# Minibinder variants against a rubrerythrin-domain protein

The target was the rubrerythrin diiron-binding domain-containing protein from Desulfomonile tiedjei.

Target sequence: MFIFGTADDVFAMAVRIEENGHQFYAAAAKKADDPAVKKLLEDLAFMEESHVKAFRDLRGQLPASFPDAVWDPEGLAEGYLQATADTHIFTVEAASSRLKSANEPLEVLNMALQFEKDSVAFFLGMKEILPDVSGRGEIDKLIMAEMDHIRMLSAARNQLIASGTTTAIG

Starting binder: QLTIIEFLLKLIERQYKNYQKALKKVKDSEGGSDEDKAKAKAEAEKYGEKLKTPKEVYALFLATQ

Here is the predicted structure of the unmutated complex.
């Protein structure tokens, strides 16, 4: 039976995802010219920093004897977690490269939306393979916070489309 | 490898099957002890709660494509 390392390994990936998110938003905020987009990105950078701390705290609460084996008999969550980790834009290098070439607020918001959706899906998969007593309620709170980020980003994207990039008459 | 939407659908399907099995246990326990009925009901509530978050995520991802 193949298992996804330890619970600590999964939490370490969650911390890294949030750290990369913070770095992405901070860098994007510096480059943003639109004041509303800049403020949004700054606020999101600040929120991601608190999420880093939250996952670090959850990771530090794991007992030393916590079981290494997780129960995911179809490999559903584990397979998705590995695919996300291998190909994801969460790496600092990949995120930095994309920002250097992105010069439109819409492109930045679309990258942010994809990042947030991938993060939420990772945390759902994380929740499914961890034991029931490992802070699943706290992970739910973090998922709900990231969903609010998606709503904020989507609203900002819609505002940009309405104000500058569409001439469509319904 | 799964897309994000395929992952969500498979997760919801798995949780829904577990919830339906738990509801069947509640029905089957109606002739049993009070302890059996309480256990079946608690299990159904647990699986019902587990289903909420993945469904909300799926709906949000579709609404924000």
């Amino acid at each position: 039976m193949f298992i996804f390392g330890t619970a600590d390994d999964v939490f370490a990936m969650a911390v890294r995802i949030e750290e990369n998110g913070h770095q992405f938003y901070a860098a994007a905020a510096k480059k943003a010219d639109d004041p509303a987009v800049k403020k949004l990105l700054e606020d999101l950078a600040f929120m991601e920093e608190s999420h880093v701390k939250a996952f670090r705290d959850l990771r530090g609460q794991l007992p030393a004897s916590f079981p290494d084996a997780v129960w995911d008999p179809e490999g559903l969550a584990e397979g998705y977690l590995q695919a996300t980790a291998d190909t994801h834009i969460f790496t600092v290098e990949a995120a930095s490269s994309r920002l250097k070439s992105a010069n439109e607020p819409l492109e930045v918001l679309n990258m942010a939306l994809q990042f947030e959706k991938d993060s939420v899906a990772f945390f759902l998969g994380m929740k499914e393979i961890l034991p029931d007593v490992s802070g699943r309620g706290e992970i739910d709170k973090l998922i709900m916070a990231e969903m609010d980020h998606i709503r904020m980003l989507s609203a900002a994207r819609n505002q940009l489309i309405a104000s500058g990039t569409t001439t469509a008459i319904g | 490898q799964l897309t994000i939407i395929e992952f969500l659908l498979k997760l919801i399907e798995r949780q829904y099957k577990n919830y339906q099995k738990a509801l069947k246990k509640v029905k089957d326990s109606e002739g049993g002890s009070d302890e059996d009925k309480a256990k079946a009901k608690a299990e159904a509530e647990k699986y019902g709660e587990k289903l909420k978050t993945p469904k909300e995520v799926y709906a949000l991802f579709l609404a924000t494509q």

All structures and mutation effects described here were computed, not measured.

## Nonpolar contacts on both helices

The first variant combined F7K, F61Y and Q65Y. Originally, binder F7 lay against target L76, Y80 and A121, F61 met target K117, V120 and I150, and the Q65 backbone hydrogen-bonded to target R157. Predicted affinity fell sharply. K7 shifted toward target A83, Y61 exchanged its V120 and I150 contacts for hydrogen bonds to the target backbone, and Y65 made little contact. Lost nonpolar packing was a likely cause, though no single mutation could be blamed.

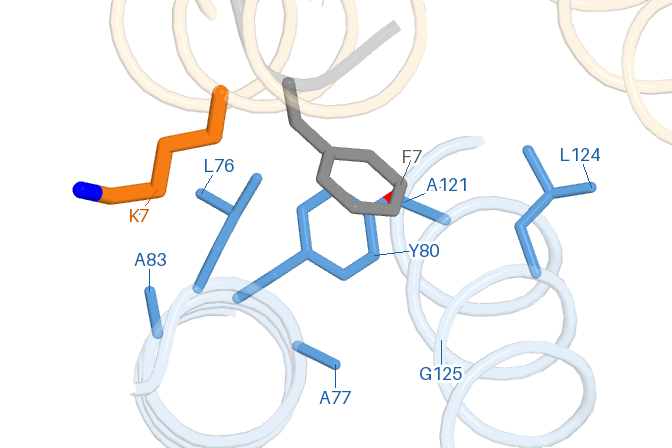
F7K near target L76, Y80 and A121, with the old side chain gray, the new one orange and target residues blue. In every panel, a dashed line is a polar contact in that particular model; the description keeps to bonds found in a majority of the models.

L60W enlarged a helix 2 leucine that rested on target M147, I150 and R151. The variant ranked far worse than the start. The model could not place the tryptophan reliably, perhaps because the ring was too large for this site.

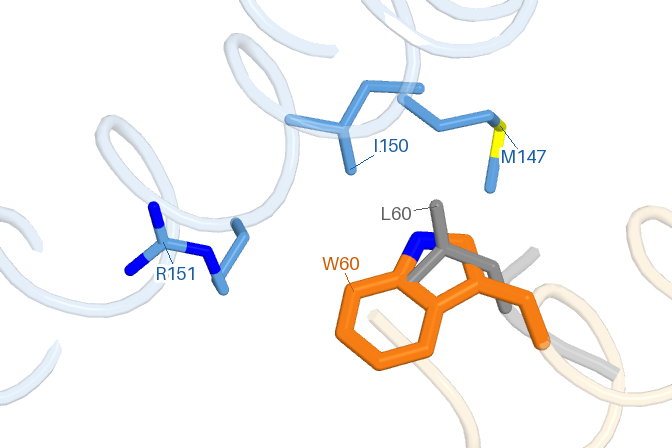
L60W beside target M147, I150 and R151.

L11R put a positive charge on helix 1, where leucine had touched target E128. It was predicted to weaken binding. R11 formed a salt bridge with E128 and reached target Y80, but binder F7 left target L76. The new ion pair apparently did not repay the disturbed packing.

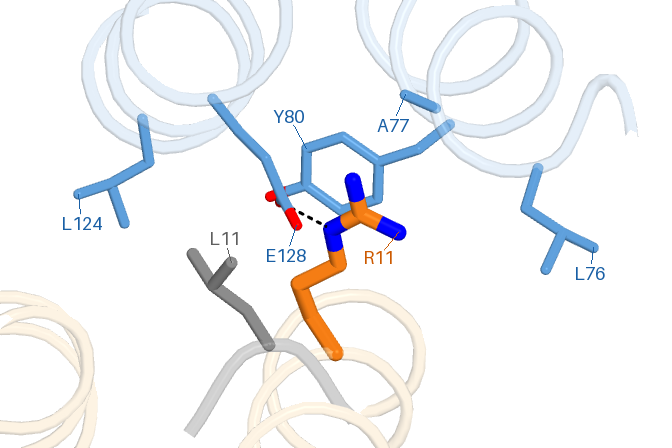
L11R near target Y80 and E128.

T53L replaced a helix 2 threonine that contacted target M144. This variant ranked better and became the incumbent, the design on which further mutations were made. L53 settled against target D140 and I143, while binder R14 gained a hydrogen bond to the backbone of target P73. A longer, nonpolar side chain probably covered this surface better.

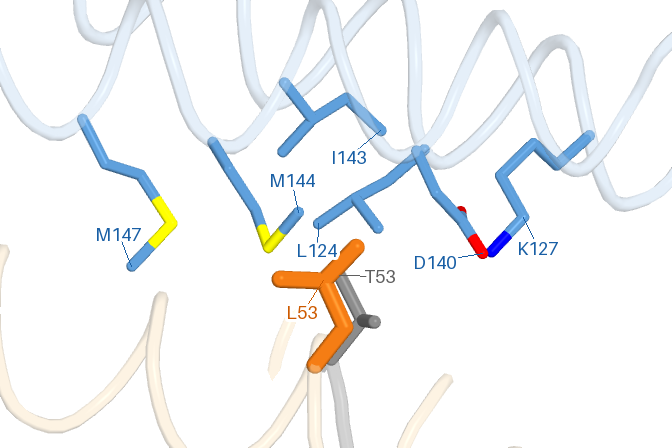
T53L among target D140, I143 and M144.

I4N, F7R and F61D made three nonpolar positions polar. Binder I4 had touched target K117 and A121, F7 the patch around target L76 and Y80, and F61 target K117, V120 and I150. The variant was expected to be a far weaker binder. None of the new residues could be positioned with confidence, plausibly because burying charges against nonpolar surfaces is costly.

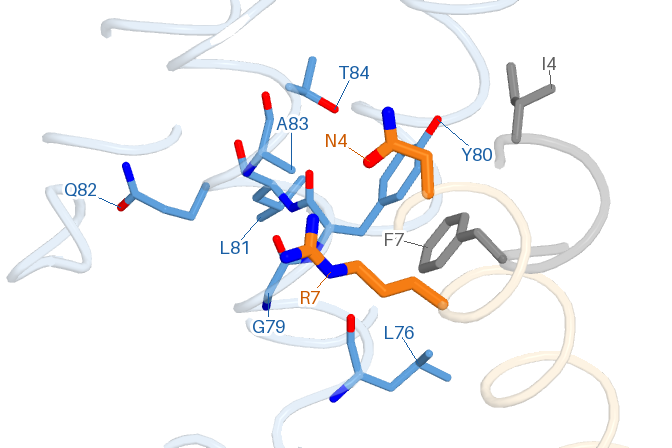
F7R and I4N, overlaid on the earlier design's pose, near target L76, Y80 and A83.

L2D, K10E and L53Y came next. Binder L2 had grazed target L76 and Y80, K10 had leaned on L76, and L53 on target D140 and I143. Predicted affinity dropped steeply. Neither acidic residue held a contact, Y53 met target D140 and M144, and the binder shifted, taking F7 off L76. Either the added charges or the bulky ring might have displaced it.

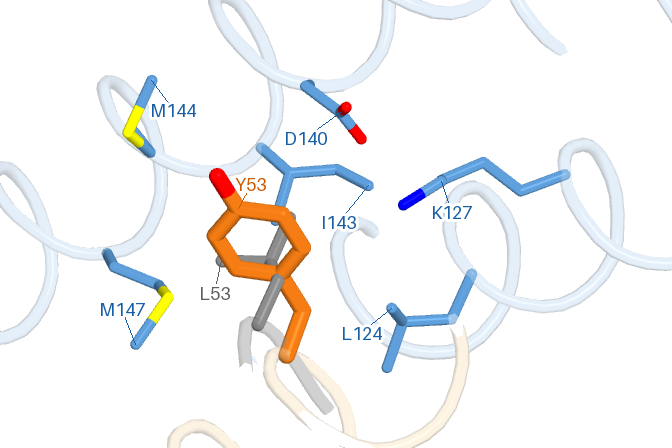
L53Y beside target D140, I143 and M144.

## The rim and the methionine patch

N18R lengthened a helix 1 residue that sat against target W71. Predicted affinity was essentially unchanged, and the incumbent stayed. R18 formed a salt bridge with target E128 in place of the W71 contact, possibly an even trade.

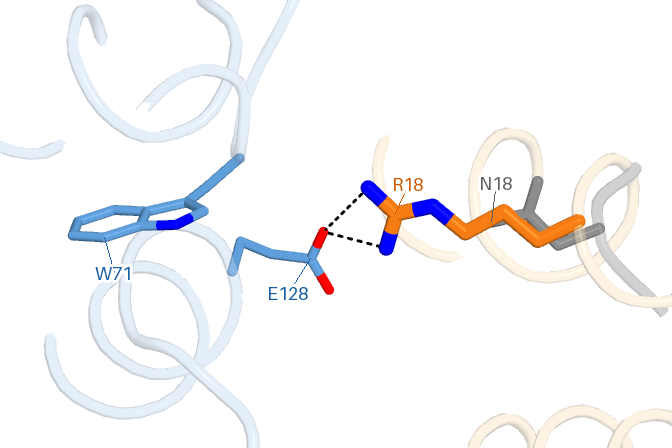
N18R with target W71 and E128.

P54V, E56Y and V57S altered helix 2. Binder P54 and E56 had only brushed target L124 and M147, respectively, whereas V57 lay against both and V120. The variant ranked about level with the incumbent and was not kept. Y56 covered target M144 and M147, while V54 and S57 made scant contact, so a gain may have offset a loss.

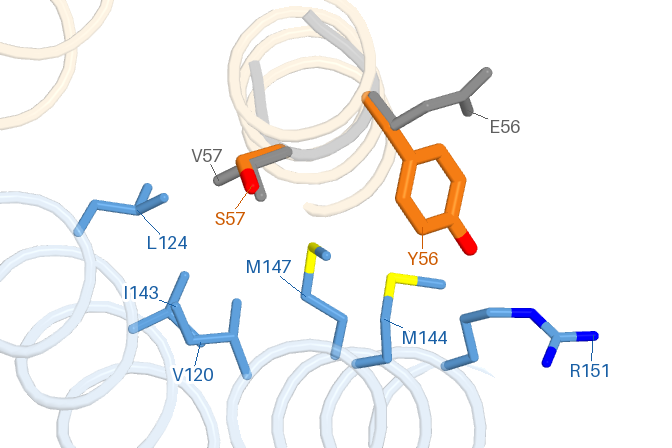
V57S and E56Y near target V120, L124, M144 and M147.

K46A, E56K and L60I changed two residues that skimmed target D132 and M147, respectively, and the leucine resting on target M147 and I150. Together they were predicted to weaken binding. A46 and K56 offered little contact, and I60 kept M147 but lost I150. Branching closer to the backbone may have shortened its reach.

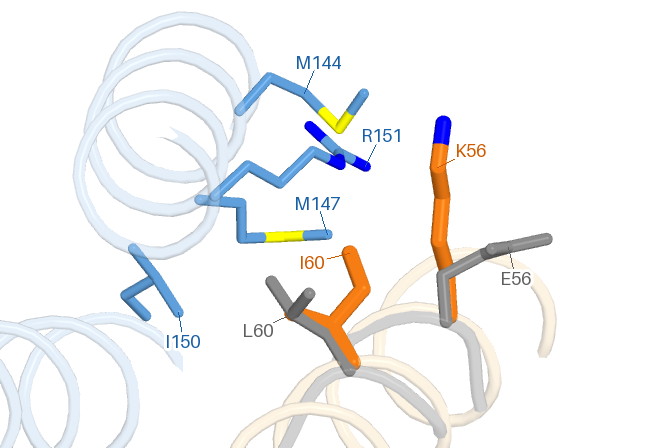
L60I and E56K near target M144, M147 and I150.

L2M changed the binder's N-terminal loop, where leucine lightly touched target L76 and Y80. The ranking hardly moved, and the mutation was set aside. M2 made firmer contact with L76, apparently too little to matter alone.

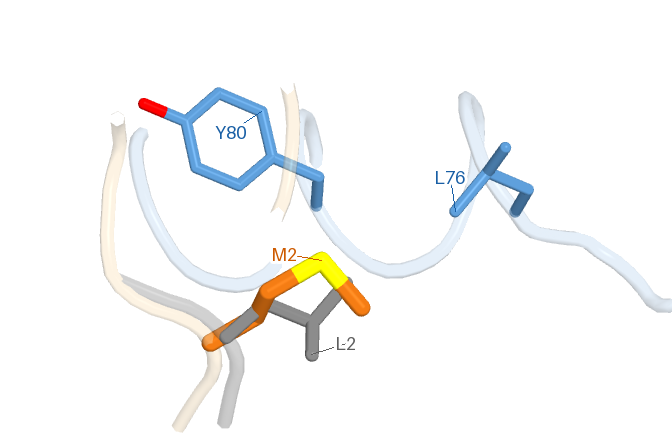
L2M beside target L76 and Y80.

## Helix 1 and its neighbors on the target

L11W, N18G and Q65N replaced residues that contacted target E128, W71 and R157, respectively. The variant ranked far worse. W11 spread across target L76, Y80 and E128, while binder F7 and K10 both lost L76. G18 left W71, and N65 lacked the backbone hydrogen bond to R157. Tryptophan may have crowded its neighbors, and glycine may have loosened the helix.

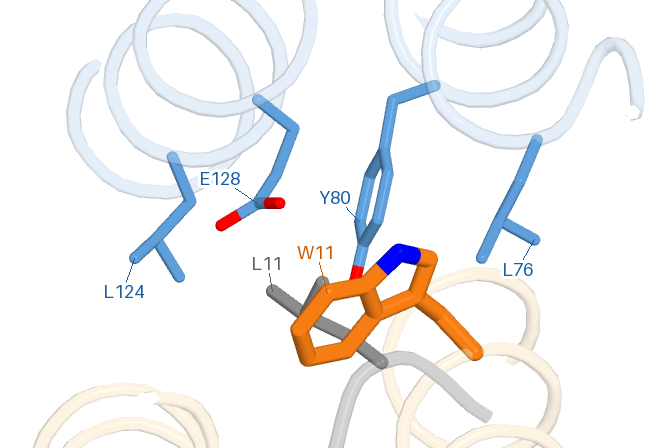
L11W among target L76, Y80 and E128.

Q15E, K50H and L60V followed. Binder Q15 had hydrogen-bonded to target E128, K50 had sat near the similarly charged target R136, and L60 had spanned target M147 and I150. Predicted affinity fell. H50 only grazed R136, E15 faced the negative E128, V60 lost I150, and binder R14 withdrew from target P73 and L76. Charge repulsion and thinner packing were both plausible causes.

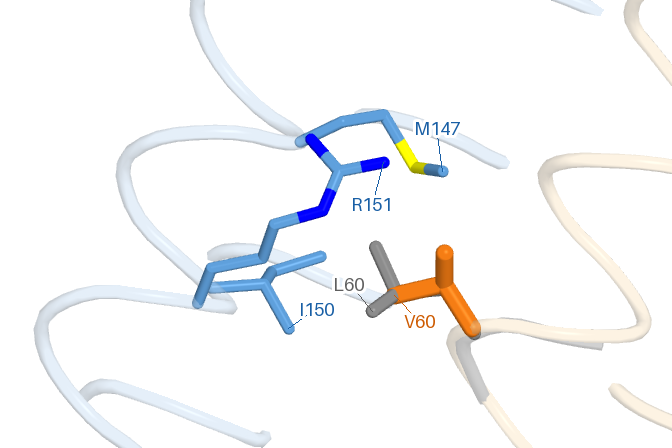
L60V near target M147, I150 and R151.

R14N shortened an arginine that formed salt bridges with target D72 and E128 and lay along W71, P73 and L76. The result was expected to be a weaker binder. N14 retained only a glancing contact with L76. This lone mutation suggested that arginine's reach and charge suited the acidic site.

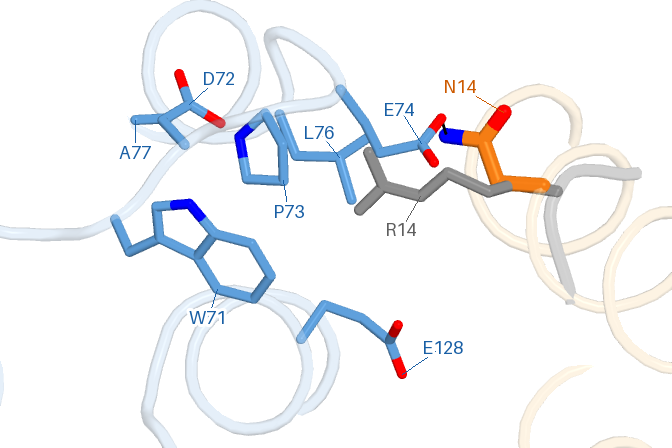
R14N near target W71, D72, P73, L76 and E128.

L2M, I4P and N18R were then combined. Binder L2 had skimmed target L76 and Y80, I4 had met target K117 and A121, and N18 target W71. The combination was predicted to strengthen binding and became the incumbent. M2 engaged both L76 and Y80, P4 met target K117 and D118, R18 stayed on W71, and binder F7 added target A77. Proline often suits a helix's first turn. Since L2M and N18R had each been neutral alone, I4P probably mattered, by itself or in concert with them.

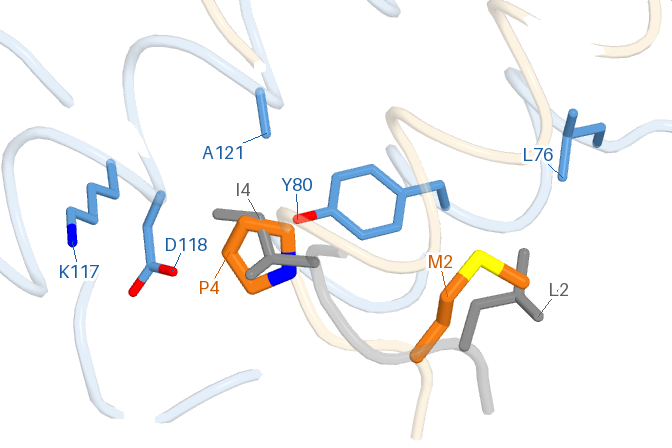
I4P and L2M near target L76, Y80, K117 and D118.

## Helix 2 and the surrounding positions

V57A trimmed the valine lying against target V120, L124 and M147. Predicted affinity held steady, and valine was retained. A57 touched only M147, but binder L11 and L53 picked up L124, which may have compensated.

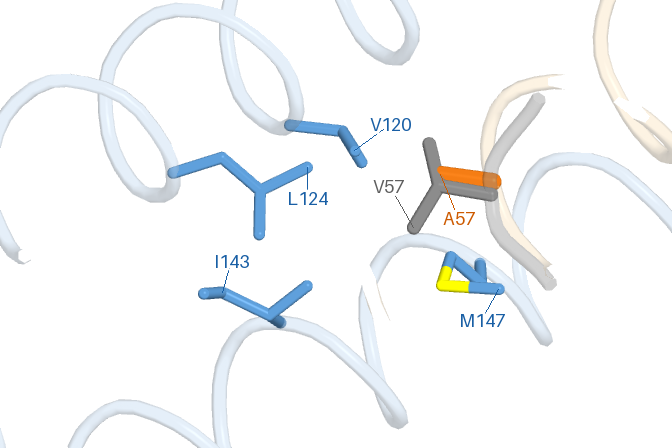
V57A among target V120, L124 and M147.

P4I, R18K and T64S involved both helices. Binder P4 had contacted target K117 and D118, and R18 target W71, while T64 hydrogen-bonded to target K117 and R157 and nestled against I150 and S154. The variant ranked far worse. S64 kept the hydrogen bonds but lost the packing, and K18 scarcely reached W71. I4 added target Y80 as binder M2 lost it. Threonine's missing methyl group may have compounded the loss of proline.

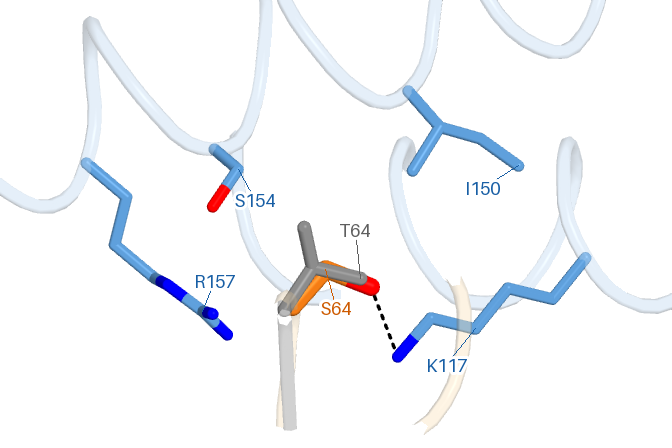
T64S with target K117, I150, S154 and R157.

T3V, R14K and L53F came together. Binder T3 had brushed target Y80, R14 had bridged target D72 and E128, and L53 had rested on target D140 and I143. The set was predicted to weaken binding. V3 remained marginal, and F53 added target M144 and M147. K14 preserved both salt bridges but lost arginine's packing along target W71, P73 and L76, hinting that charge alone was insufficient, although the mutation was not isolated.

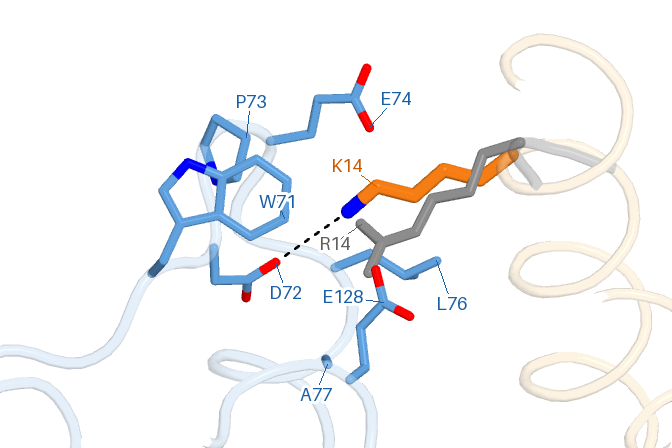
R14K near target W71, D72, P73 and E128.

S29A changed a helix 1 serine with no lasting target contact. The variant ranked about the same and was not carried forward. Alanine made no contact either, as expected for a position away from the interface.

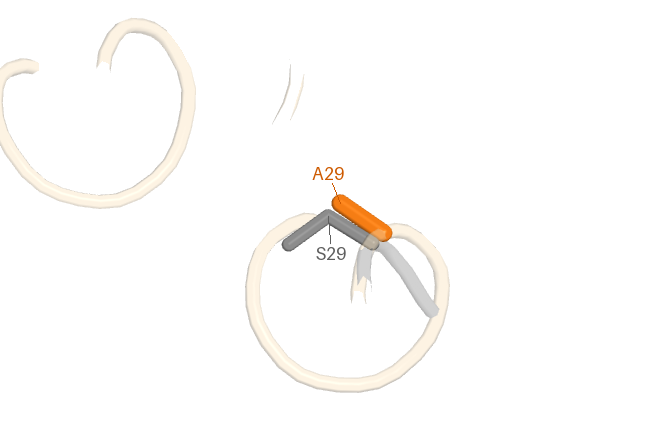
S29A, with no target residue near enough to draw.

R18D, L53Q and P54W replaced the arginine on target W71, the leucine on target D140 and I143, and the proline grazing target L124. Predicted affinity fell. Q53 hydrogen-bonded to target K127 and D140 but left I143, W54 covered target L124 and E128, and D18 hardly met W71. The new contacts apparently did not outweigh the lost packing or an added negative charge near an acidic surface.

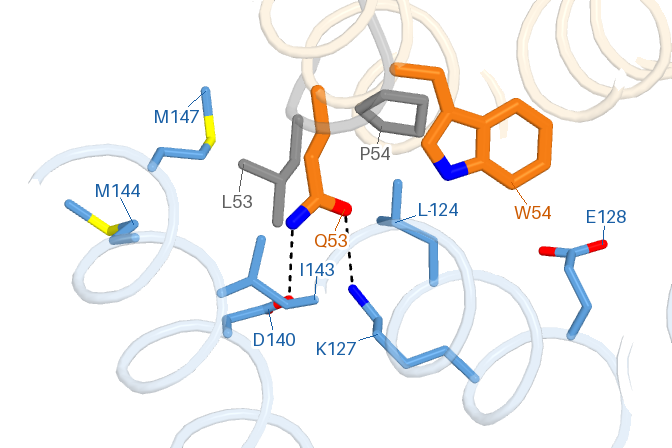
L53Q and P54W near target L124, K127, E128 and D140.

## The whole interface

The best design carried L2M, I4P, N18R and T53L. It ranked far better than the start, and its interface was predicted with confidence.

Final binder: QMTPIEFLLKLIERQYKRYQKALKKVKDSEGGSDEDKAKAKAEAEKYGEKLKLPKEVYALFLATQ

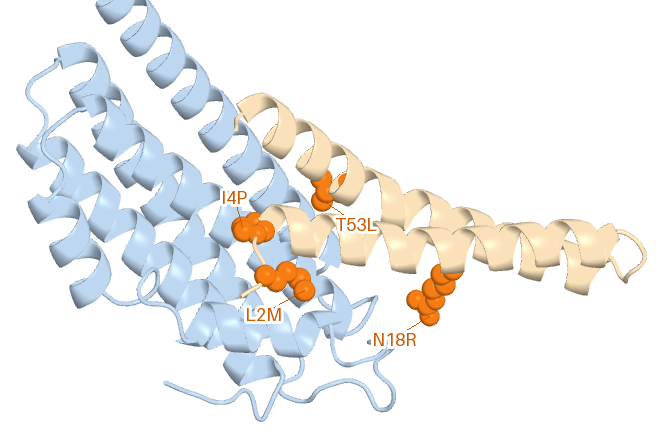
The final complex, with the target pale blue, the binder pale orange and side chains that differ from the start as orange spheres.

The predictions favored nonpolar packing from both binder helices: F7 on target L76, Y80 and A121, L60 across target M147 and I150, and F61 against target K117, V120 and I150. Leucine at binder position 53, beside target I143, was the only gain traced to a single mutation. Among polar residues, they favored R14 between target D72 and E128 and, less certainly, T64 beside target K117 and R157. M2, P4 and R18 were favored as a group, while position 57 tolerated a smaller side chain.

The predictions argued most directly against tryptophan at binder position 60, arginine at 11 and asparagine at 14. Combined mutations also cautioned against charges at 7 or 61, beta-branched residues at 60, aromatic or polar residues at 53, and acidic side chains near target E128. An added salt bridge or hydrogen bond brought no predicted gain when existing packing was lost along with it.